Client: My target is a Toprim domain-containing protein from a Nitrospirota bacterium: MKLDIEEIEYIRRIFDDLLYLNRSIPIIVEGKRDRIALKRLGLEGKIILLHRGQNIYEFCEDILKKYEKVILLIDWDKRGEQLYQKVTDLLKGHFEEYSIFRETLIRLFGKEIKEVEEIPKILREYGIFQ

The starting binder is a nanobody: DVQLVESGGGVVQPGGSLRLSCVASGYTIGPYVVGWYRQAPGKEREKVAHIAFLNITNYADSAKGRFTISRDESKNTVYLQMNSLRPEDTAAYYCRAFRLRENVAYWGQGTLVTVSS

Predicted structure:
């Protein structure tokens, strides 16, 4: 078993908070499979796809026209970390309060999964999500 | 009712060290993301570091390798150890506690750090 009971209870709390906050705060993900995965977890709010290979500066400008704060759930493989760095540079001041969601997933699951689309499977394996 | 009181600021020469403390009262810091922010004259307030449950930490690029955030739950206190201080670190430093679900932040009154050059 890779997680203890305290870690499991913490991740349950983090996801409950994520579900609650997403009703008013958009989540930005890389692609359609990530959005599908998050919807399977019960997220009902806005989940916005990052436009890969397009003008990322314009994407972030458009995001900031609509939203004061965002939640970033971008993959943490090598490509995902590079993309995350670019996005966080452009969204400085607008993501930091909620960066704990991605940080927690990396801390607890970063050796087992590298992509947001893998989250429902790993949570089910630990009994964290029904 | 949460209150945050910072201490440990002062005047130090470049290359010196300071340890800031943020003592919370009104309840425990456990469920909060607690962080240090700073504001230099004429600049916007910026995050320096934060710490959460399980000692999950994050640092601004300007702080990495020089500053260490830590907590002592028995004293309900969060620390910022600042080493290798530079004149550009001169700022008012603020402690902030944020509880995700409530989307509410509590701020301390700040402690002044001056790095003379």

How does it sit?

Consultant: It lies across a mostly helical surface. The structures and outcomes discussed here are all computed rather than measured. Numbering is sequential along each chain, and residues are the nanobody's unless marked as the target's.

V33 in CDR1, A52 and I56 in CDR2, and L100 in CDR3 surround target I100. F53 and L54 rest against target Y10, while H50 and N58 hydrogen-bond to target E103. In CDR3, F98 and N103 meet target Y98, and R96 and R101 form salt bridges with target E97 and D17, respectively.

Client: What does F98->P/R101->H do?

Consultant: Predicted affinity decreases sharply. F98 lies against target E97 and Y98, and R101 reaches target D17 and Y20, but the mutant has no reliable placement. Proline may distort the loop, and mostly neutral histidine is a poor salt-bridge partner. Either could be responsible. The starting design remains the current lead.

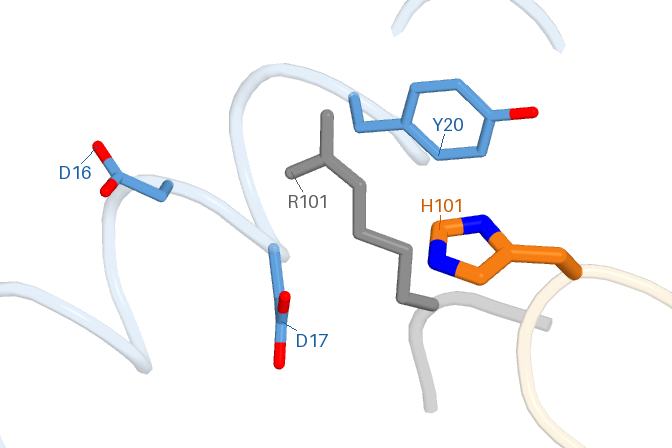
R101->H overlaid on the earlier pose near target D16, D17 and Y20, with the old side chain gray, the new one orange and target residues blue. These views use one predicted model apiece and draw its polar contacts as dashes; the text goes by what most predictions agree on, which may be fewer bonds.

Client: And L54->I/R96->E?

Consultant: The modelled interaction gets much weaker, with no dependable pose. In the current lead, L54 touches target E7 and Y10, and its backbone hydrogen-bonds to target R107. Isoleucine branches closer to the backbone and may fit poorly, while glutamate at 96 could repel target E97.

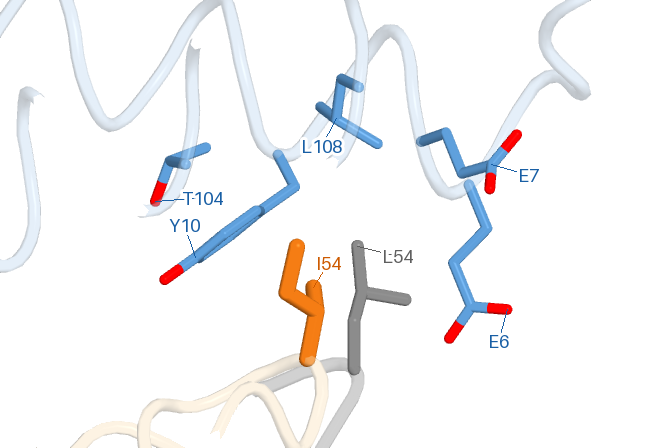
L54->I on the earlier pose, near target E7 and Y10.

Client: How about I56->L/R96->S/R101->K?

Consultant: There is a large decrease in predicted affinity, and the new contacts are uncertain. Leucine reshapes a side chain nestled among target I100, E103, T104 and R107. Serine cannot keep the salt bridge to target E97, and lysine offers target D17 a different geometry. Their effects cannot be separated.

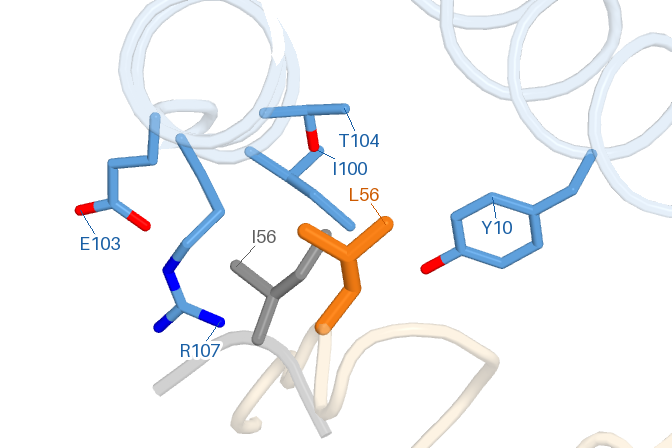
I56->L among target I100, E103, T104 and R107.

Client: What happens with V104->R?

Consultant: Predicted affinity increases, making this mutant the current lead. Neither valine nor arginine at this CDR3 position touches the target consistently, so the contacts don't explain the gain.

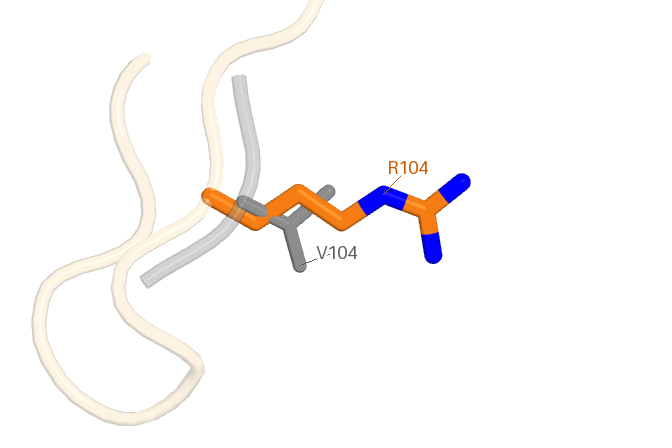
V104->R, with no target residue close enough to draw.

Client: And R96->H?

Consultant: That makes the modelled interaction much weaker. R96 only grazes target E97 in the current lead, yet the histidine mutant cannot be placed reliably. Arginine's charge may matter more than that marginal contact suggests.

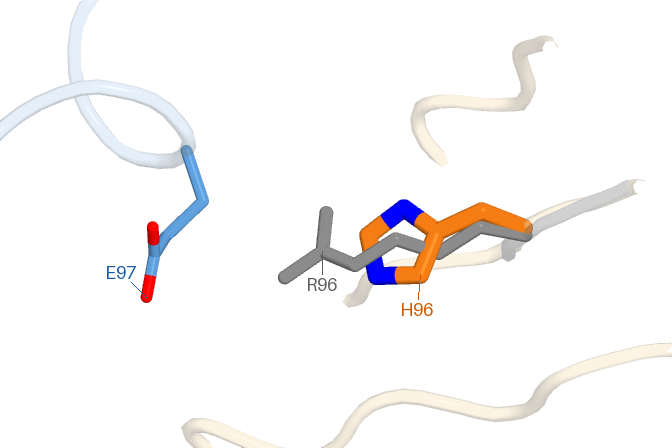
R96->H on the earlier pose, beside target E97.

Client: What about V34->M/F53->S?

Consultant: The modelled interaction gets stronger, and both substitutions are carried forward. Position 34 has no stable target contact before or after. Serine at 53 gives up phenylalanine's contact with target E6 but stays against target Y10. Less bulk may suit this spot, although methionine could also contribute indirectly.

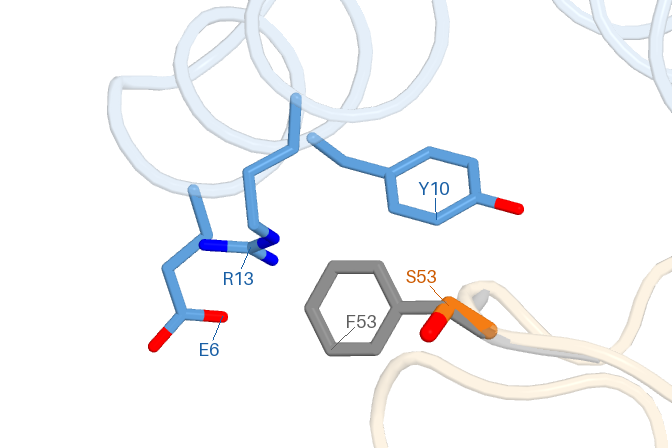
F53->S near target E6, Y10 and R13.

Client: How does A52->W/S53->L/L100->N fare?

Consultant: Predicted affinity decreases steeply, and no convincing pose emerges. A52 sits against target I100 and S53 against target Y10, so larger residues may crowd them. L100 touches target D17, L21, I100 and F101, a mostly hydrophobic patch that polar asparagine probably suits poorly.

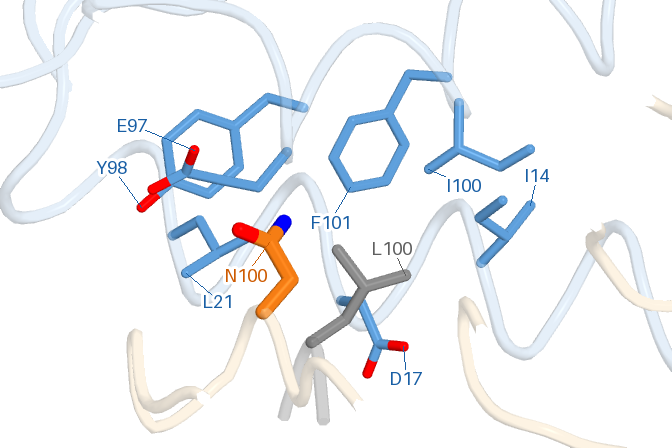
L100->N on the earlier pose, near target D17, L21, I100 and F101.

Client: What does R96->H do in this current lead?

Consultant: Again the modelled interaction gets much weaker. Here R96 forms a salt bridge with target E97, whereas histidine makes no lasting contact and the nanobody sits differently. The charge pair may help hold this design's orientation.

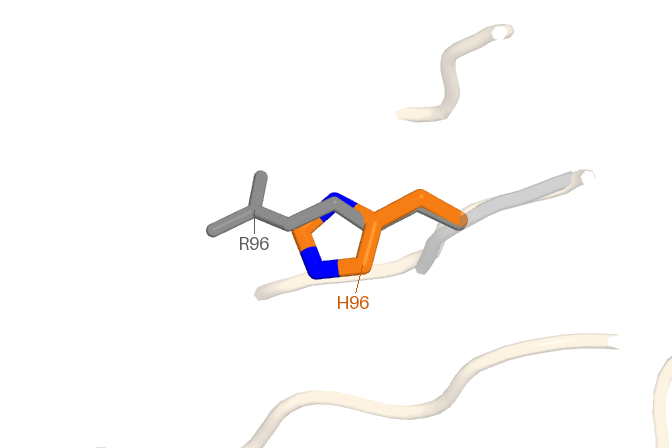
R96->H with the old binder overlaid on the new pose and no target residue close enough to draw.

Client: And Y32->D/S53->G/R96->H?

Consultant: Predicted affinity increases, and this becomes the current lead. Y32 has no consistent contact, but aspartate forms a salt bridge with target R13, despite lying near the like charge of target D17. Glycine at 53 trades serine's packing for a backbone hydrogen bond to target Y10. P31 also gains a backbone hydrogen bond to target Y10 and settles against both it and target R13.

In exchange, H96 only brushes target E97, and packing is lost between I56 and target E103, R101 and target Y20, and N103 and target Y98. Since R96->H alone is unfavorable, the other substitutions probably compensate, though neither can be credited individually.

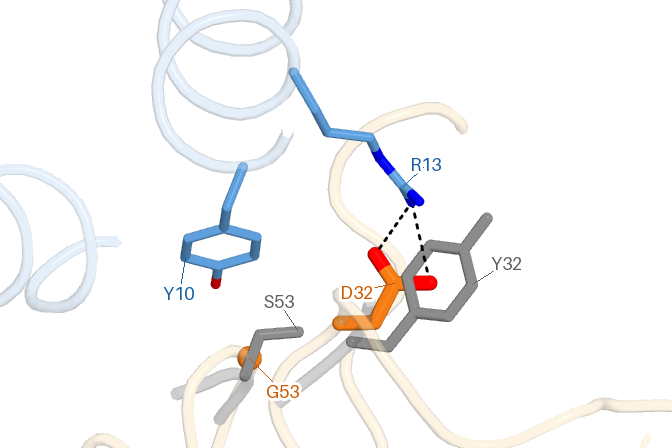
S53->G and Y32->D beside target Y10 and R13.

Client: What comes of N58->R/F98->L/L100->I?

Consultant: The modelled interaction gets weaker, so the current lead stays. R58 replaces a hydrogen bond to target E103 with a salt bridge and touches target F95, while L98 keeps the contacts with target E97 and Y98. Isoleucine at 100 retains target D17 and L21 and gains target Y20, but leaves target I100 and F101. Elsewhere, K47 gains a hydrogen bond to the backbone of target E96, and P31 loses its bond to target Y10. The lost hydrophobic packing may outweigh the new polar contacts.

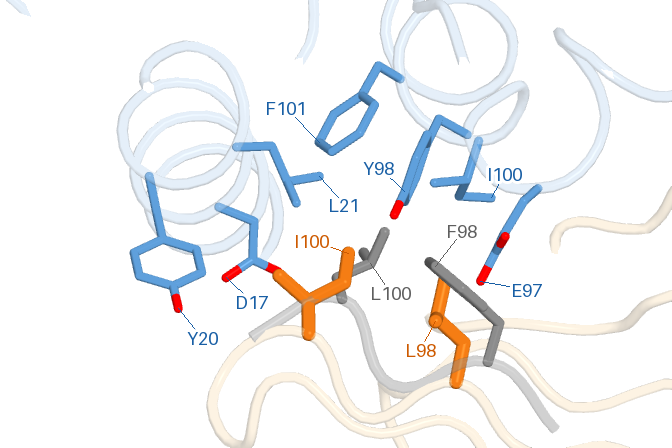
L100->I and F98->L near target L21, E97, Y98, I100 and F101.

Client: What about G53->F?

Consultant: Predicted affinity decreases greatly. The glycine backbone hydrogen-bonds to target Y10, whereas the mutant has no trustworthy pose. The starting design accommodates phenylalanine here, so context seems to matter: the newer arrangement around target Y10 may need glycine's small size or backbone flexibility.

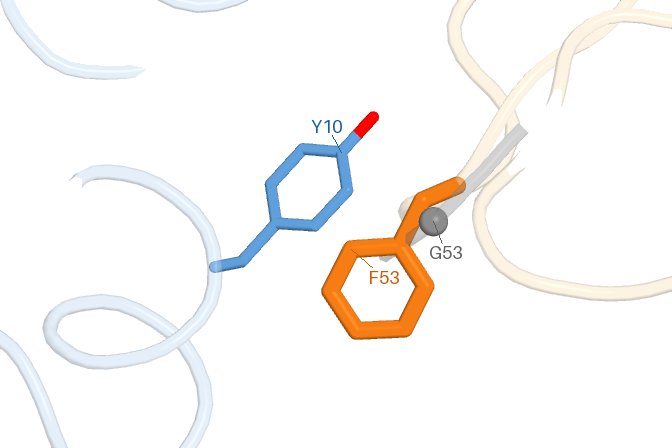
G53->F beside target Y10.

Client: And V33->D/L54->V?

Consultant: The modelled interaction becomes far weaker, leaving the placement unresolved. V33 touches target I100, where aspartate would put a charge against hydrocarbon. L54 now spans target E6, E7, Y10 and L108, which the shorter valine may not manage.

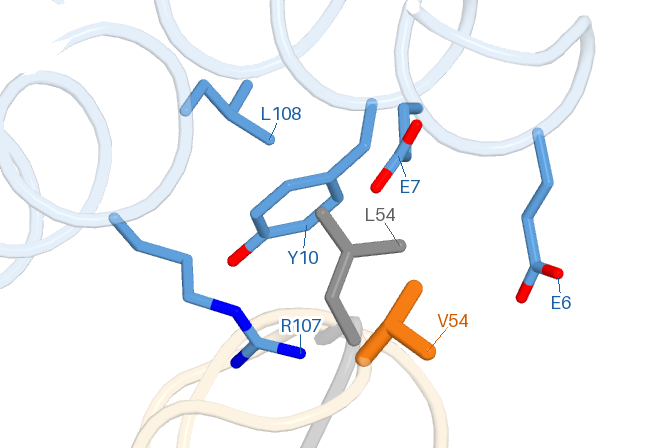
L54->V on the earlier pose, near target E6, E7, Y10 and L108.

Client: What does L54->N do alone?

Consultant: It brings a large decrease in predicted affinity. Leucine's packing and its backbone hydrogen bond to target R107 give way to an uncertain pose. Asparagine is similar in size and could in principle make that backbone bond, so leucine's nonpolar surface is probably what matters.

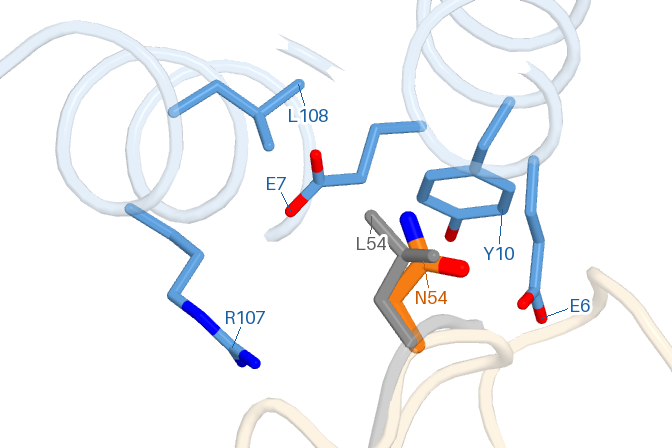
L54->N on the earlier pose, near target Y10, R107 and L108.

Client: And L54->N/R101->I?

Consultant: Here too the modelled interaction gets much weaker, without a reliable pose. Isoleucine removes a positive charge near target R13, which R101 lies against, but it also cannot form the salt bridge to target D17. Because L54->N is so damaging alone, this says little about position 101.

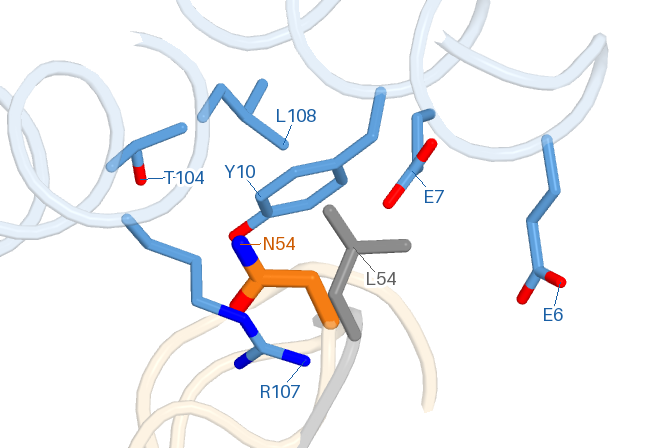
L54->N on the earlier pose, near target Y10, T104, R107 and L108.

Client: How about I56->V/L100->R?

Consultant: Predicted affinity decreases markedly, and the mutant's contacts are unclear. Valine shortens a side chain that meets target I100, T104 and R107. Arginine at 100 might pair with target D17, but would bring charge to leucine's hydrophobic neighbors, target L21, I100 and F101.

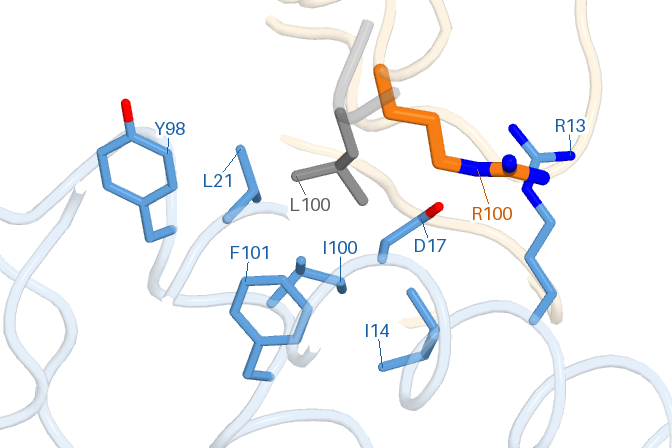
L100->R on the earlier pose, near target D17, L21, I100 and F101.

Client: What happens with I29->K/D32->Y/N58->G?

Consultant: The modelled interaction is far weaker, with no settled placement. I29 has no regular target contact, but tyrosine at 32 cannot keep the salt bridge to target R13, and glycine at 58 removes the side chain that bonds to target E103. Those losses are plausible causes, though neither is isolated.

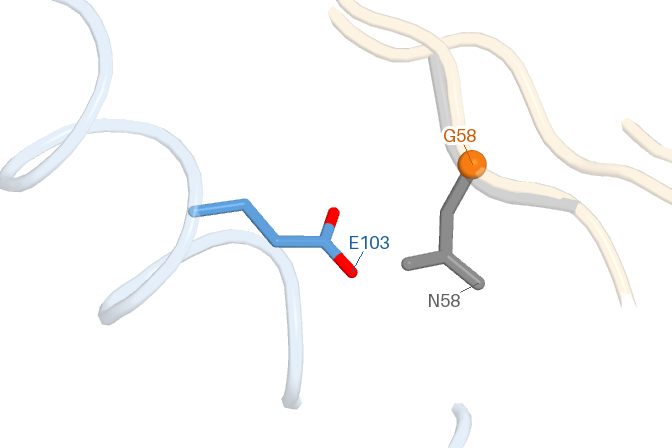
N58->G on the earlier pose, beside target E103.

Client: Which design comes out best overall?

Consultant: The one carrying Y32->D/V34->M/F53->G/R96->H/V104->R relative to the start. Its predicted affinity is far higher, and its interface is modelled with confidence: DVQLVESGGGVVQPGGSLRLSCVASGYTIGPDVMGWYRQAPGKEREKVAHIAGLNITNYADSAKGRFTISRDESKNTVYLQMNSLRPEDTAAYYCHAFRLRENRAYWGQGTLVTVSS

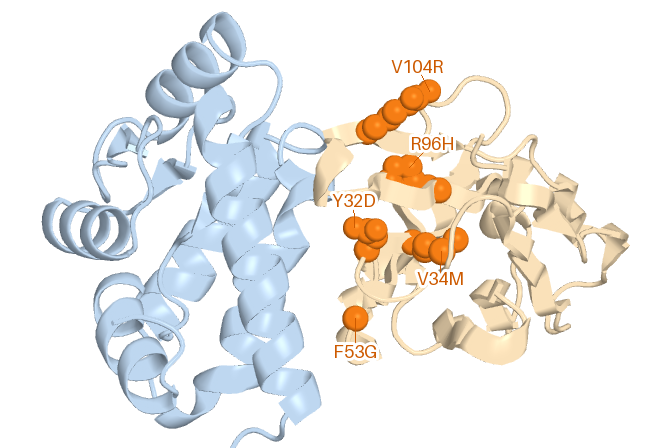
The whole final complex, with the target pale blue, the binder pale orange and side chains that differ from the start as orange spheres.

Client: So what does this target want from a binder?

Consultant: The predictions favor a hydrophobic center, with V33, A52, I56 and L100 around target I100, and F98 against target Y98. They favor leucine at 54 against target Y10 and L108, with glycine beside it once P31 also meets target Y10. Polar partners complete the interface: D32 for target R13, R101 for target D17, H50 and N58 for target E103, and N103 for target Y98.

Single substitutions argue against polar asparagine at 54, restoring bulk at 53 in the best design, and replacing R96 with histidine without the accompanying changes at 32 and 53. Polar or charged residues at 33 and 100 also look unfavorable, though that evidence comes only from combined substitutions.